Target, a MarR family winged helix-turn-helix transcriptional regulator from Paraburkholderia: MKNFQVTVQSNAETFQLCDCLNFLLPRVHSTLSSMVNHHTIGELGVTGTQSGILCMLSSGKLRLASELARECGIDASSTTRLIDRLEKRRLVTRQRGGRDRRTAHLTLTPEGQAVAARMPAFCTVIMDRALDGFTAHEKRSLTDMLRRILENSEDLA

Starting design, a 71-residue minibinder: PLSPAELIEIYLSIAISEIENAESQIEALIKRAEENGDLDPEVILEDIEELLAQSRSDLETPKQFFVSMMQ

This is the structural model for those sequences.
């Protein structure tokens, strides 16, 4: 949930909209997503989400459309359409054994693996630009704090 | 406190930024397709739809928040 909160003034509290994480996190996400899309479209001919799916499949840990949808935070029908496009581009194949397209096992083609292999370098370039001036300690601290937010949020589900 | 007009202006600024981001990404998509001569219209149109759906999703949460703040 990403929110833009209005500044509210009271005797007990002052709340600045631009300082609220509900506002900042979606803006950071949108900005980073745009940077990723520019690089992956320009260099690889795929969107950032498509390249992320290829990276997840490259790990060997995720093989189903439903797992990919959950990890990407997008609905199942949108995920199926993304996978269809990757299959048309011959980057992904569906493996026999599923009776429903949504339950088929997904594997990378050699071309898909080549695309996935290039993603770490692109992520490094984007993160170096986005985190310019951060110390290594600050980067680790930021990552740790974001993970703690995710852990706390599991209790709210 | 912010007026309803000020809240609307803030949301419009966010929406305009998302539209500009989507346009830039679509331009990159078309440029790549032209450079490579790989212009399958169905794939390109579906990629454009994906980018637009991403922008719509990024606007939905701020929209709901602004509506709730105007009560």
């Amino acid at each position: 949930m990403k929110n833009f909160q209005v500044t509210v003034q009271s005797n007990a509290e002052t709340f600045q909209l631009c300082d609220c994480l509900n506002f900042l996190l979606p803006r950071v996400h949108s900005t980073l997503s745009s940077m990723v899309n520019h690089h992956t479209i320009g260099e690889l001919g795929v969107t950032g989400t498509q390249s992320g799916i290829l990276c997840m499949l490259s790990s060997g840990k995720l093989r189903l459309a439903s797992e990919l949808a959950r990890e990407c935070g997008i609905d199942a029908s949108s995920t199926t359409r993304l996978i269809d496009r990757l299959e048309k581009r011959r980057l992904v194949t569906r493996q026999r054994g599923g009776r429903d397209r949504r339950t088929a096992h997904l594997t990378l083609t050699p071309e898909g693996q080549a695309v996935a292999a290039r993603m770490p370098a692109f992520c490094t370039v984007i993160m170096d630009r986005a985190l310019d001036g951060f110390t290594a300690h600050e980067k680790r601290s930021l990552t740790d704090m974001l993970r703690r937010i995710l852990e706390n949020s599991e209790d709210l589900a | 406190p912010l007026s309803p007009a000020e809240l609307i202006e803030i949301y419009l600024s966010i929406a305009i930024s998302e539209i500009e981001n989507a346009e830039s990404q679509i331009e990159a998509l078309i440029k790549r397709a032209e450079e490579n001569g790989d212009l399958d219209p169905e794939v390109i149109l579906e990629d454009i739809e994906e980018l637009l759906a991403q922008s719509r999703s990024d606007l939905e949460t701020p929209k709901q928040f602004f509506v709730s703040m105007m009560q």

The site was mostly helical. It ran from target F23, P26 and R27, past polar S30, S34, N37 and H38, to I41 through G45, with T47, Q50 and the basic R85, K88 and R89 nearby. The binder presented two helices, the second facing the basic patch with E42, E46, D47 and E50. All structures and binding outcomes here were computed, and none was measured in an experiment.

Substitutions always refer to the binder. Each design was made from the current lead, initially the starting design, and compared with it.

## Design 1: P1G

Binder P1, in the terminal loop, had no persistent contact with the target. With glycine there, the design ranked about level and was not kept. G1 made no lasting contact either, which probably explained the indifference. New packing elsewhere, of binder V43 against target K88 and binder F65 against target F23, brought no evident gain.

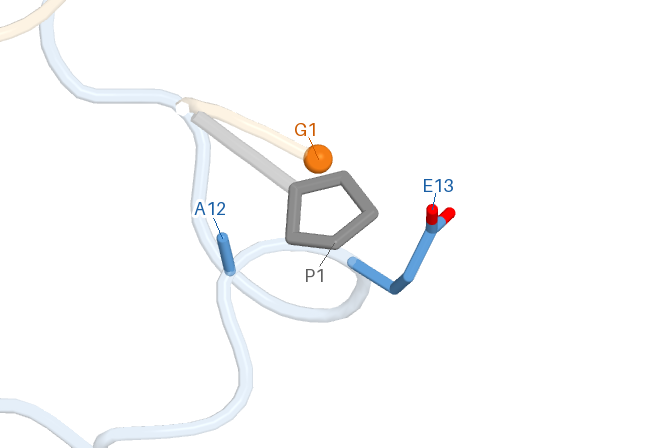
P1G near target A12 and E13, with the old binder laid onto the new pose, the old side chain gray, the new one orange and target residues blue. In every panel, a dashed line is a polar contact in that particular model; the text follows the consensus of the predictions, so the two can differ.

## Design 2: Q25R

Binder Q25, in helix 1, lay against target S34 and N37 and hydrogen-bonded to N37. Arginine made the design less likely to bind, by the model, and was dropped. No reliable pose emerged, so any reason was tentative: a long, positive side chain may have fitted poorly among these small and polar neighbors.

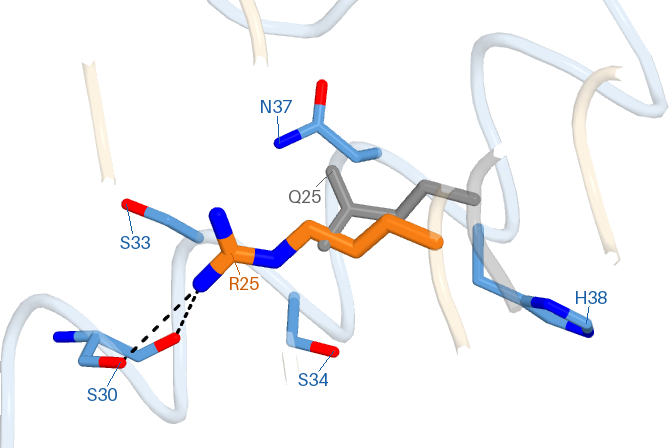
Q25R with target S30, S33, S34, N37 and H38.

## Design 3: I14V/E46L

Binder I14 in helix 1 rested on target F23, while binder E46 in helix 2 packed and formed a salt bridge with target R85. The pair left the ranking essentially unchanged and was not adopted. V14 touched target R27 instead, and binder F65 picked up target F23. L46 lost the salt bridge but stayed against R85, with a backbone hydrogen bond to it. That charge pair therefore seemed dispensable in this combination.

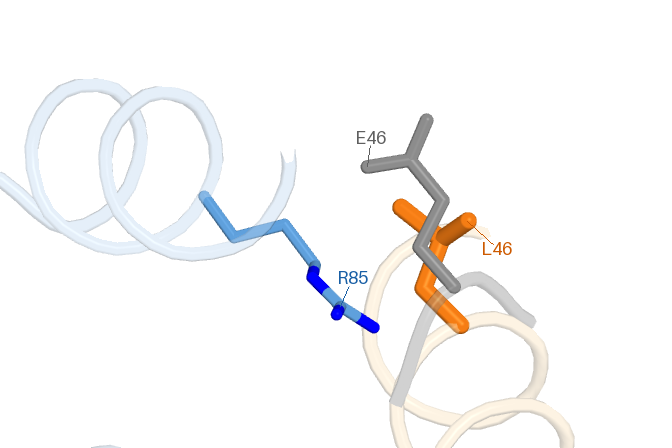
E46L beside target R85.

## Design 4: I10V/S24H

In helix 1, binder I10 grazed target L17 and binder S24 hydrogen-bonded to target H38. The design ranked lower, and the lead stood. The model could not place this binder with confidence. A bulky ring replacing serine might have crowded target H38, but the two substitutions were not separated.

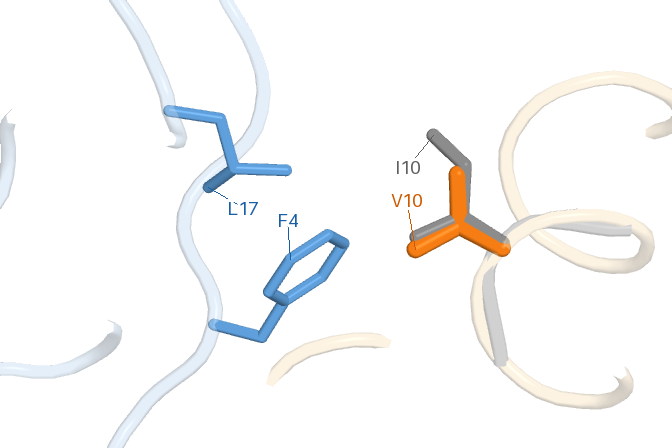
I10V near target F4 and L17, with the variant laid onto the earlier design's pose.

## Design 5: A28L

Binder A28, in helix 1, only just reached target H38 and I41. With leucine, the design ranked far higher and became the current lead. L28 nestled against target H38, I41 and G42. Binder S24 and Q25 also gained packing with H38, and binder E18 formed a salt bridge with target R27. The larger nonpolar side chain probably filled space that alanine had left empty, seating the helix more closely.

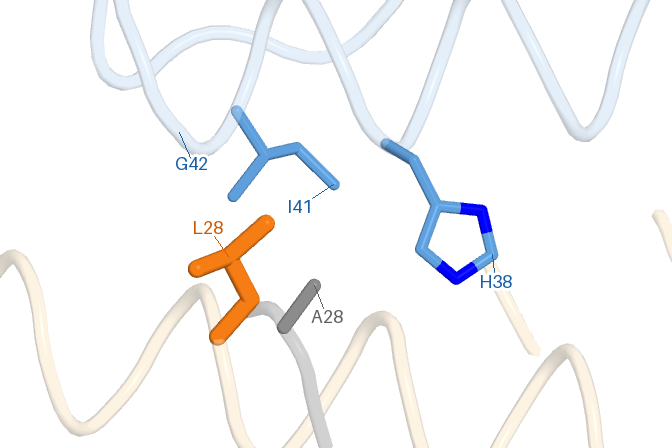
A28L with target H38, I41 and G42.

## Design 6: E42S/T61R

Both positions lay in helix 2, where binder E42 formed a salt bridge with target K88 and binder T61 touched target P26. These substitutions were expected to hurt binding and were discarded. S42 scarcely reached K88, while R61 kept the P26 contact. Losing the charge pair was a plausible cause, although adding arginine near target R27 could also have contributed.

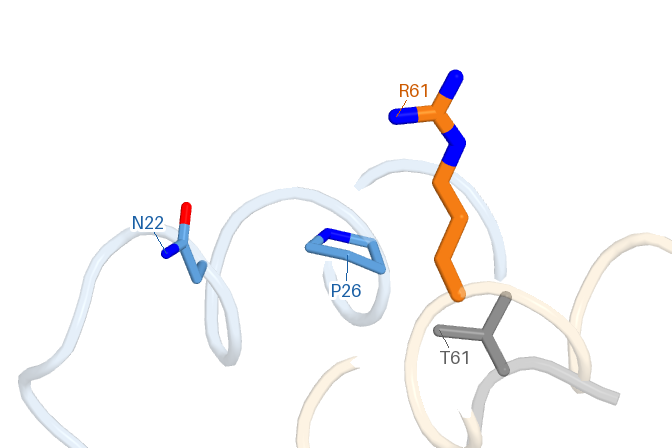
T61R with target N22 and P26.

## Design 7: R32Y/M69Q

Binder R32, in helix 1, hydrogen-bonded to the backbone of target G42 and E43 and lay against G45. Binder M69, in helix 2, had no stable partner. The result was a near tie, leaving the lead in place. Y32 traded the hydrogen bonds for packing along target E43, L44 and G45. Binder Q69 reached target L17, and binder I14 met target F4. However, binder E18 lost its bond to target S30 and binder L28 left target G42, so gains and losses may have cancelled.

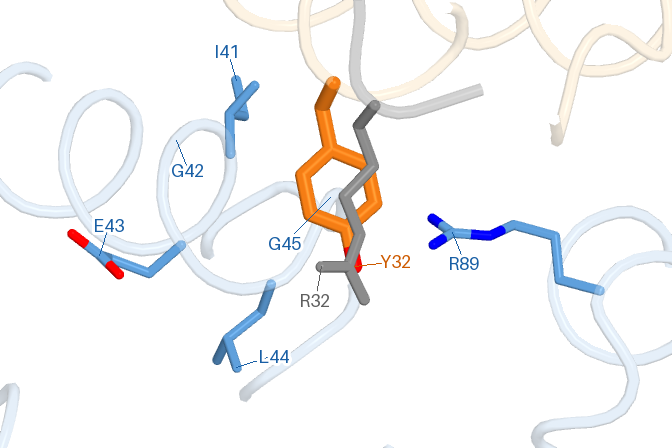
R32Y with target I41 through G45 and R89.

## Design 8: E18S/D47E

Binder E18, in helix 1, made a salt bridge with target R27 and a hydrogen bond with S30. Binder D47, in helix 2, bridged to target R85 and R89 and hydrogen-bonded to target Q50. This design ranked far lower and was set aside. It had no dependable pose. Serine removed a charge and glutamate lengthened an acid, and this design alone could not say which mattered.

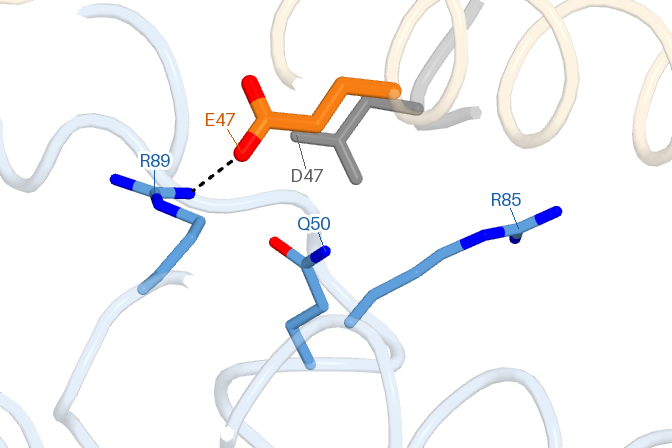
D47E with target Q50, R85 and R89.

## Design 9: I14L/E50Q

Binder I14 now touched target F23 and R27. Binder E50, in helix 2, hydrogen-bonded to target T47 and Q50, packed against T47 and L82, and paired with R85. The model made this design much less likely to bind, and it was not retained. Its placement was uncertain. Neutralizing such a well-connected acid looked the likelier cause, particularly as position 14 had accepted valine in design 3, but an effect of leucine could not be excluded.

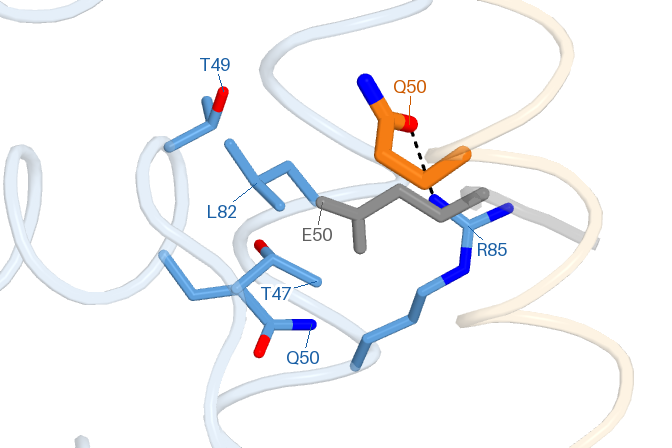
E50Q with target T47, T49, Q50, L82 and R85.

## Design 10: N21Q/L28H

In helix 1, binder N21 brushed target S34 and H38, and binder L28 sat against target H38, I41 and G42. The ranking fell steeply, so the lead remained. Q21 gained hydrogen bonds to target S30 and S34, while H28 kept leucine's neighbors and bonded to the H38 backbone. Binder S24, though, lost its hold on target H38, and binder E18 lost its bridge to target R27. A polar ring may have suited position 28 poorly, or Q21 may have disturbed the fit. The new hydrogen bonds evidently did not compensate.

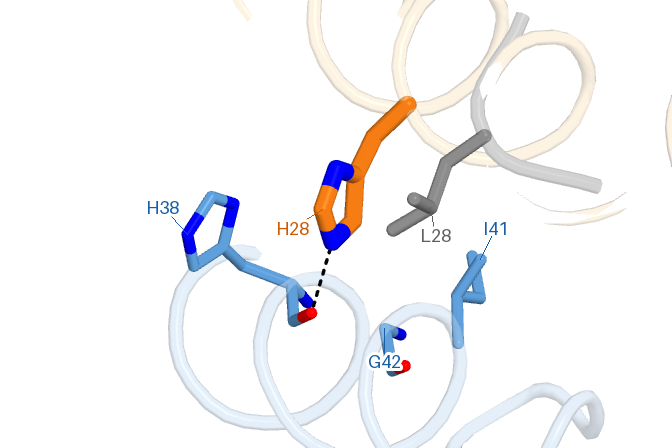
L28H with target H38, I41 and G42.

## Design 11: R32I/L39D

Binder R32 held the backbone of target G42 and E43, whereas binder L39, in the loop between the helices, made no regular contact. The design ranked lower and was left behind. D39 found a salt bridge with target R89, but I32 touched only target G42. Binder S24 and Q25 stopped packing against target H38, and binder E46 lost its bridge to target R85. Isoleucine may have covered less of this stretch than arginine or tyrosine, though its effect was not isolated.

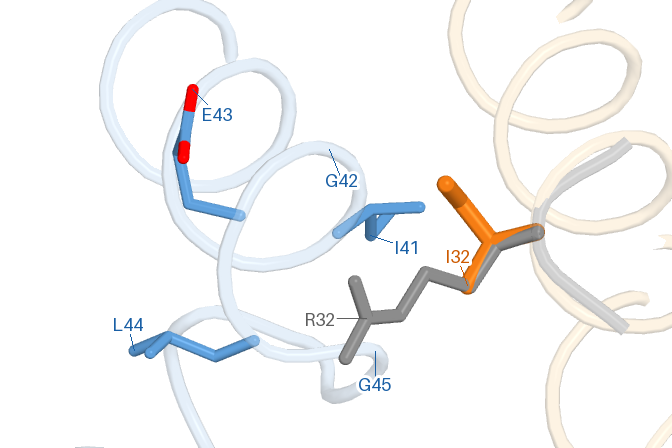
R32I with target I41 through G45.

## Design 12: D47E

This substitution added one methylene to binder D47, the partner of target Q50, R85 and R89. It was expected to hurt binding badly and was rejected. Again the model settled on no trustworthy pose. D47E alone could thus account for the drop in design 8, leaving the effect of E18S unknown. Since the charge was preserved, the position probably depended on the shorter reach of aspartate.

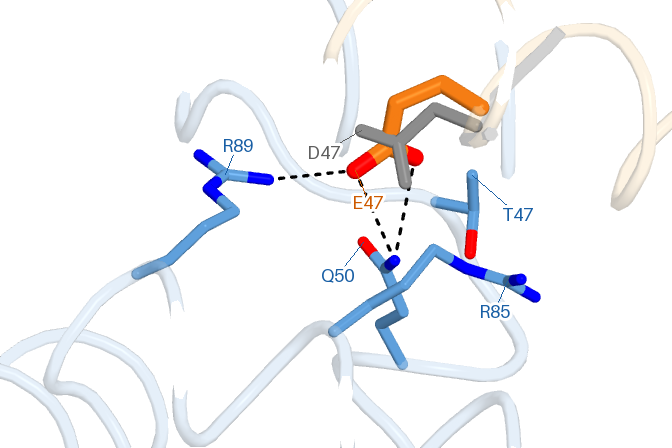
D47E with target T47, Q50, R85 and R89.

## Design 13: Q54E

Binder Q54, in helix 2, hydrogen-bonded to target N37. Glutamate made no appreciable difference to the ranking, and the lead was unchanged. E54 kept that bond and added one to target T49, while binder L28 lost contact with target G42. The acid appeared to suit these hydrogen-bond donors without offering a clear advantage alone.

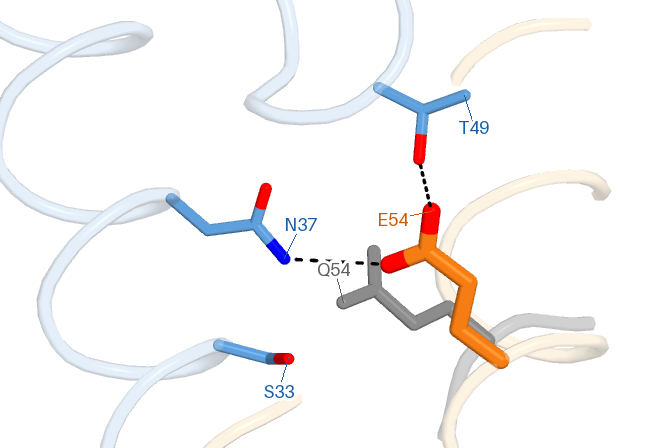
Q54E with target S33, N37 and T49.

## Design 14: I10V/D47L

Binder I10 had no consistent contact in the lead, and binder D47 engaged target Q50, R85 and R89. The design was less likely to bind, by the model, and was not carried forward. The pose shifted: V10 met target F23, and L47 only skimmed its surroundings. Binder N21 and E46 gained polar contacts, but binder I14 and E18 lost target R27, and binder S24 lost its bond to target H38. Leucine could not supply aspartate's charge or hydrogen bond, a likely cause, although I10V was never tested alone.

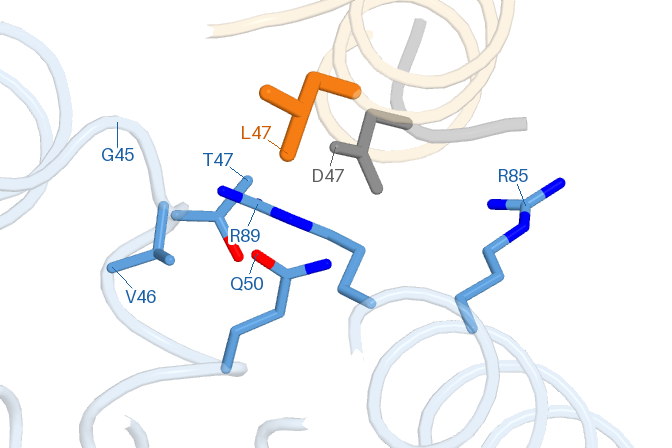
D47L with target G45, V46, T47, Q50, R85 and R89.

## Design 15: R32Y/Q54E

Binder R32 bonded to the backbone of target G42 and E43, and binder Q54 to target N37. Replacing both produced a design that ranked higher and became the current lead. Y32 lay along target E43, L44 and G45, E54 bonded to target N37 and T49, and binder L28 again lost target G42. Q54E alone and R32Y with M69Q had each been neutral, with much the same contacts at these positions. Small benefits may have added up, but the contacts did not establish why.

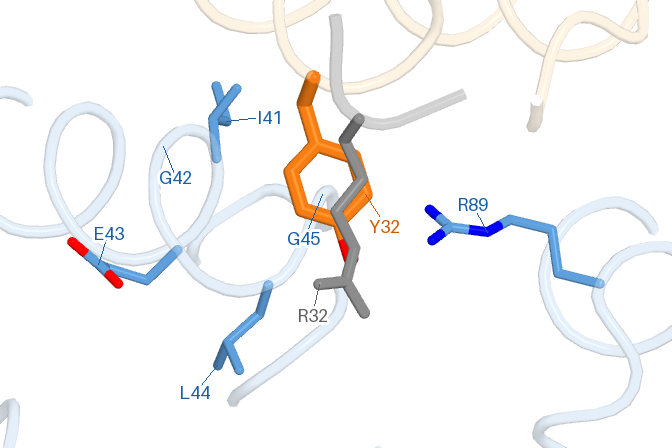
R32Y with target I41 through G45 and R89.

## Design 16: P1T

Binder P1 still had no lasting partner on the target. Threonine ranked about the same and was not taken up. Like glycine earlier, it formed no persistent contact, suggesting that this terminus contributed little to the interface.

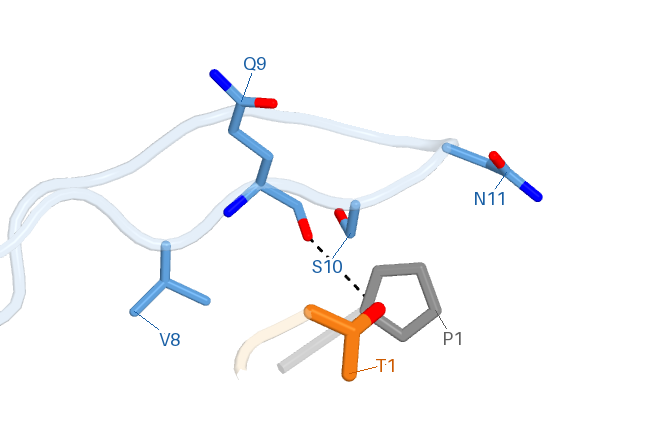
P1T near target V8, Q9, S10 and N11.

## Design 17: E46M

In the current lead, binder E46 lay against target R85 without a salt bridge. Methionine was expected to hurt, and glutamate stayed. M46 also lay against R85, so the contacts did not explain the decline. Leucine had been tolerated here alongside I14V in an earlier lead, which argued against a simple need for negative charge.

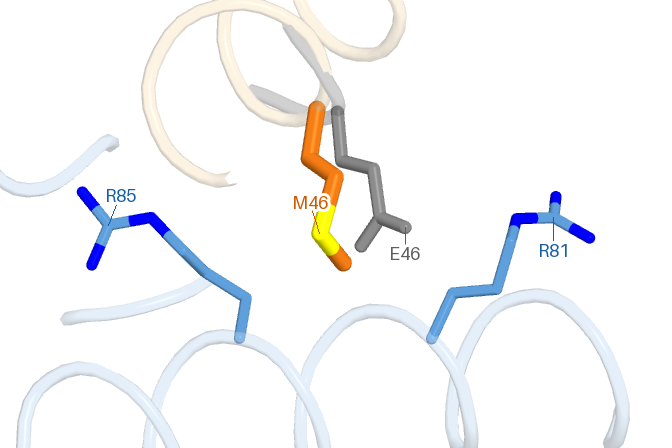
E46M with target R81 and R85.

## Design 18: Q25E/P62H

Binder Q25 hydrogen-bonded to target S34 and N37 and touched N37, H38 and I41. Binder P62, in helix 2, made only glancing contact with target R27. By the model, this design was more likely to bind, and it became the current lead. E25 kept both hydrogen bonds but lost I41. H62 packed against target P26 and R27, and binder N21 settled against target S34. Histidine added contact and may have relieved the strain of a proline within a helix, but neither substitution could be credited alone.

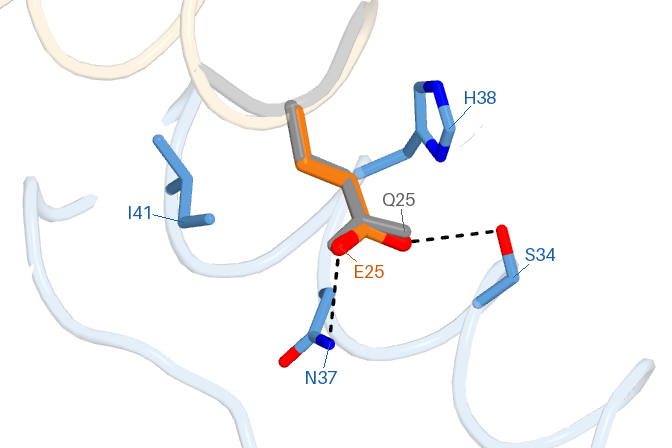
Q25E with target S34, N37, H38 and I41.

## The final design

Design 18 was the best overall, carrying Q25E/A28L/R32Y/Q54E/P62H. It ranked far higher than the start, and its interface was predicted with confidence.

Final sequence: PLSPAELIEIYLSIAISEIENAESEIELLIKYAEENGDLDPEVILEDIEELLAESRSDLETHKQFFVSMMQ

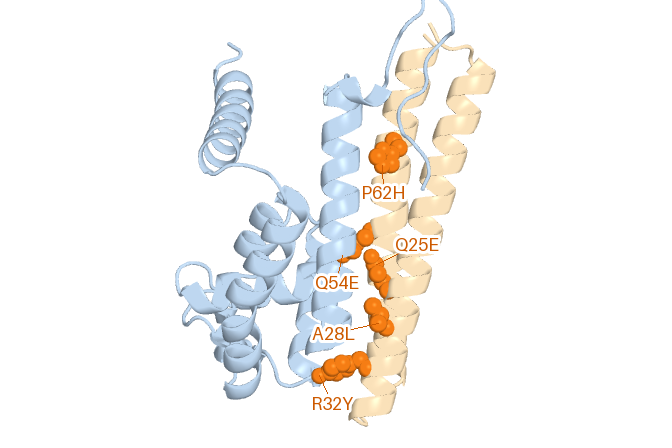
The whole final complex, with the target pale blue, the binder pale orange and side chains that differ from the start as orange spheres.

## What the predictions favored

On helix 1, the predictions favored leucine at binder position 28 against target H38, the clearest gain from a single substitution. Around it, the best design had a small hydrogen-bonding serine at 24, glutamate at 25 facing target S34 and N37, and nonpolar L29 against target I41. Tyrosine at binder position 32 covered target L44 and G45 and helped in combination with binder E54, which bonded to target N37 and T49.

On helix 2, they favored keeping the acids that faced the basic patch. Binder D47, held by target Q50 and R85, had the strongest evidence, since even glutamate was a poor replacement. Binder E50, against target T47, Q50 and R85, and binder E42, against target K88, were supported only by paired substitutions. Further along, binder H62 met target P26 and R27, while nonpolar binder I14, F65 and F66 gathered around target F23, the phenylalanines untested by substitution.

The substitutions to avoid, by the model, were Q25R, E46M and D47E. Designs containing S24H, L28H, R32I, E42S, D47L or E50Q also ranked lower, though each carried a second change. Position 1 made little difference, and an added hydrogen bond or salt bridge did not reliably improve predicted binding.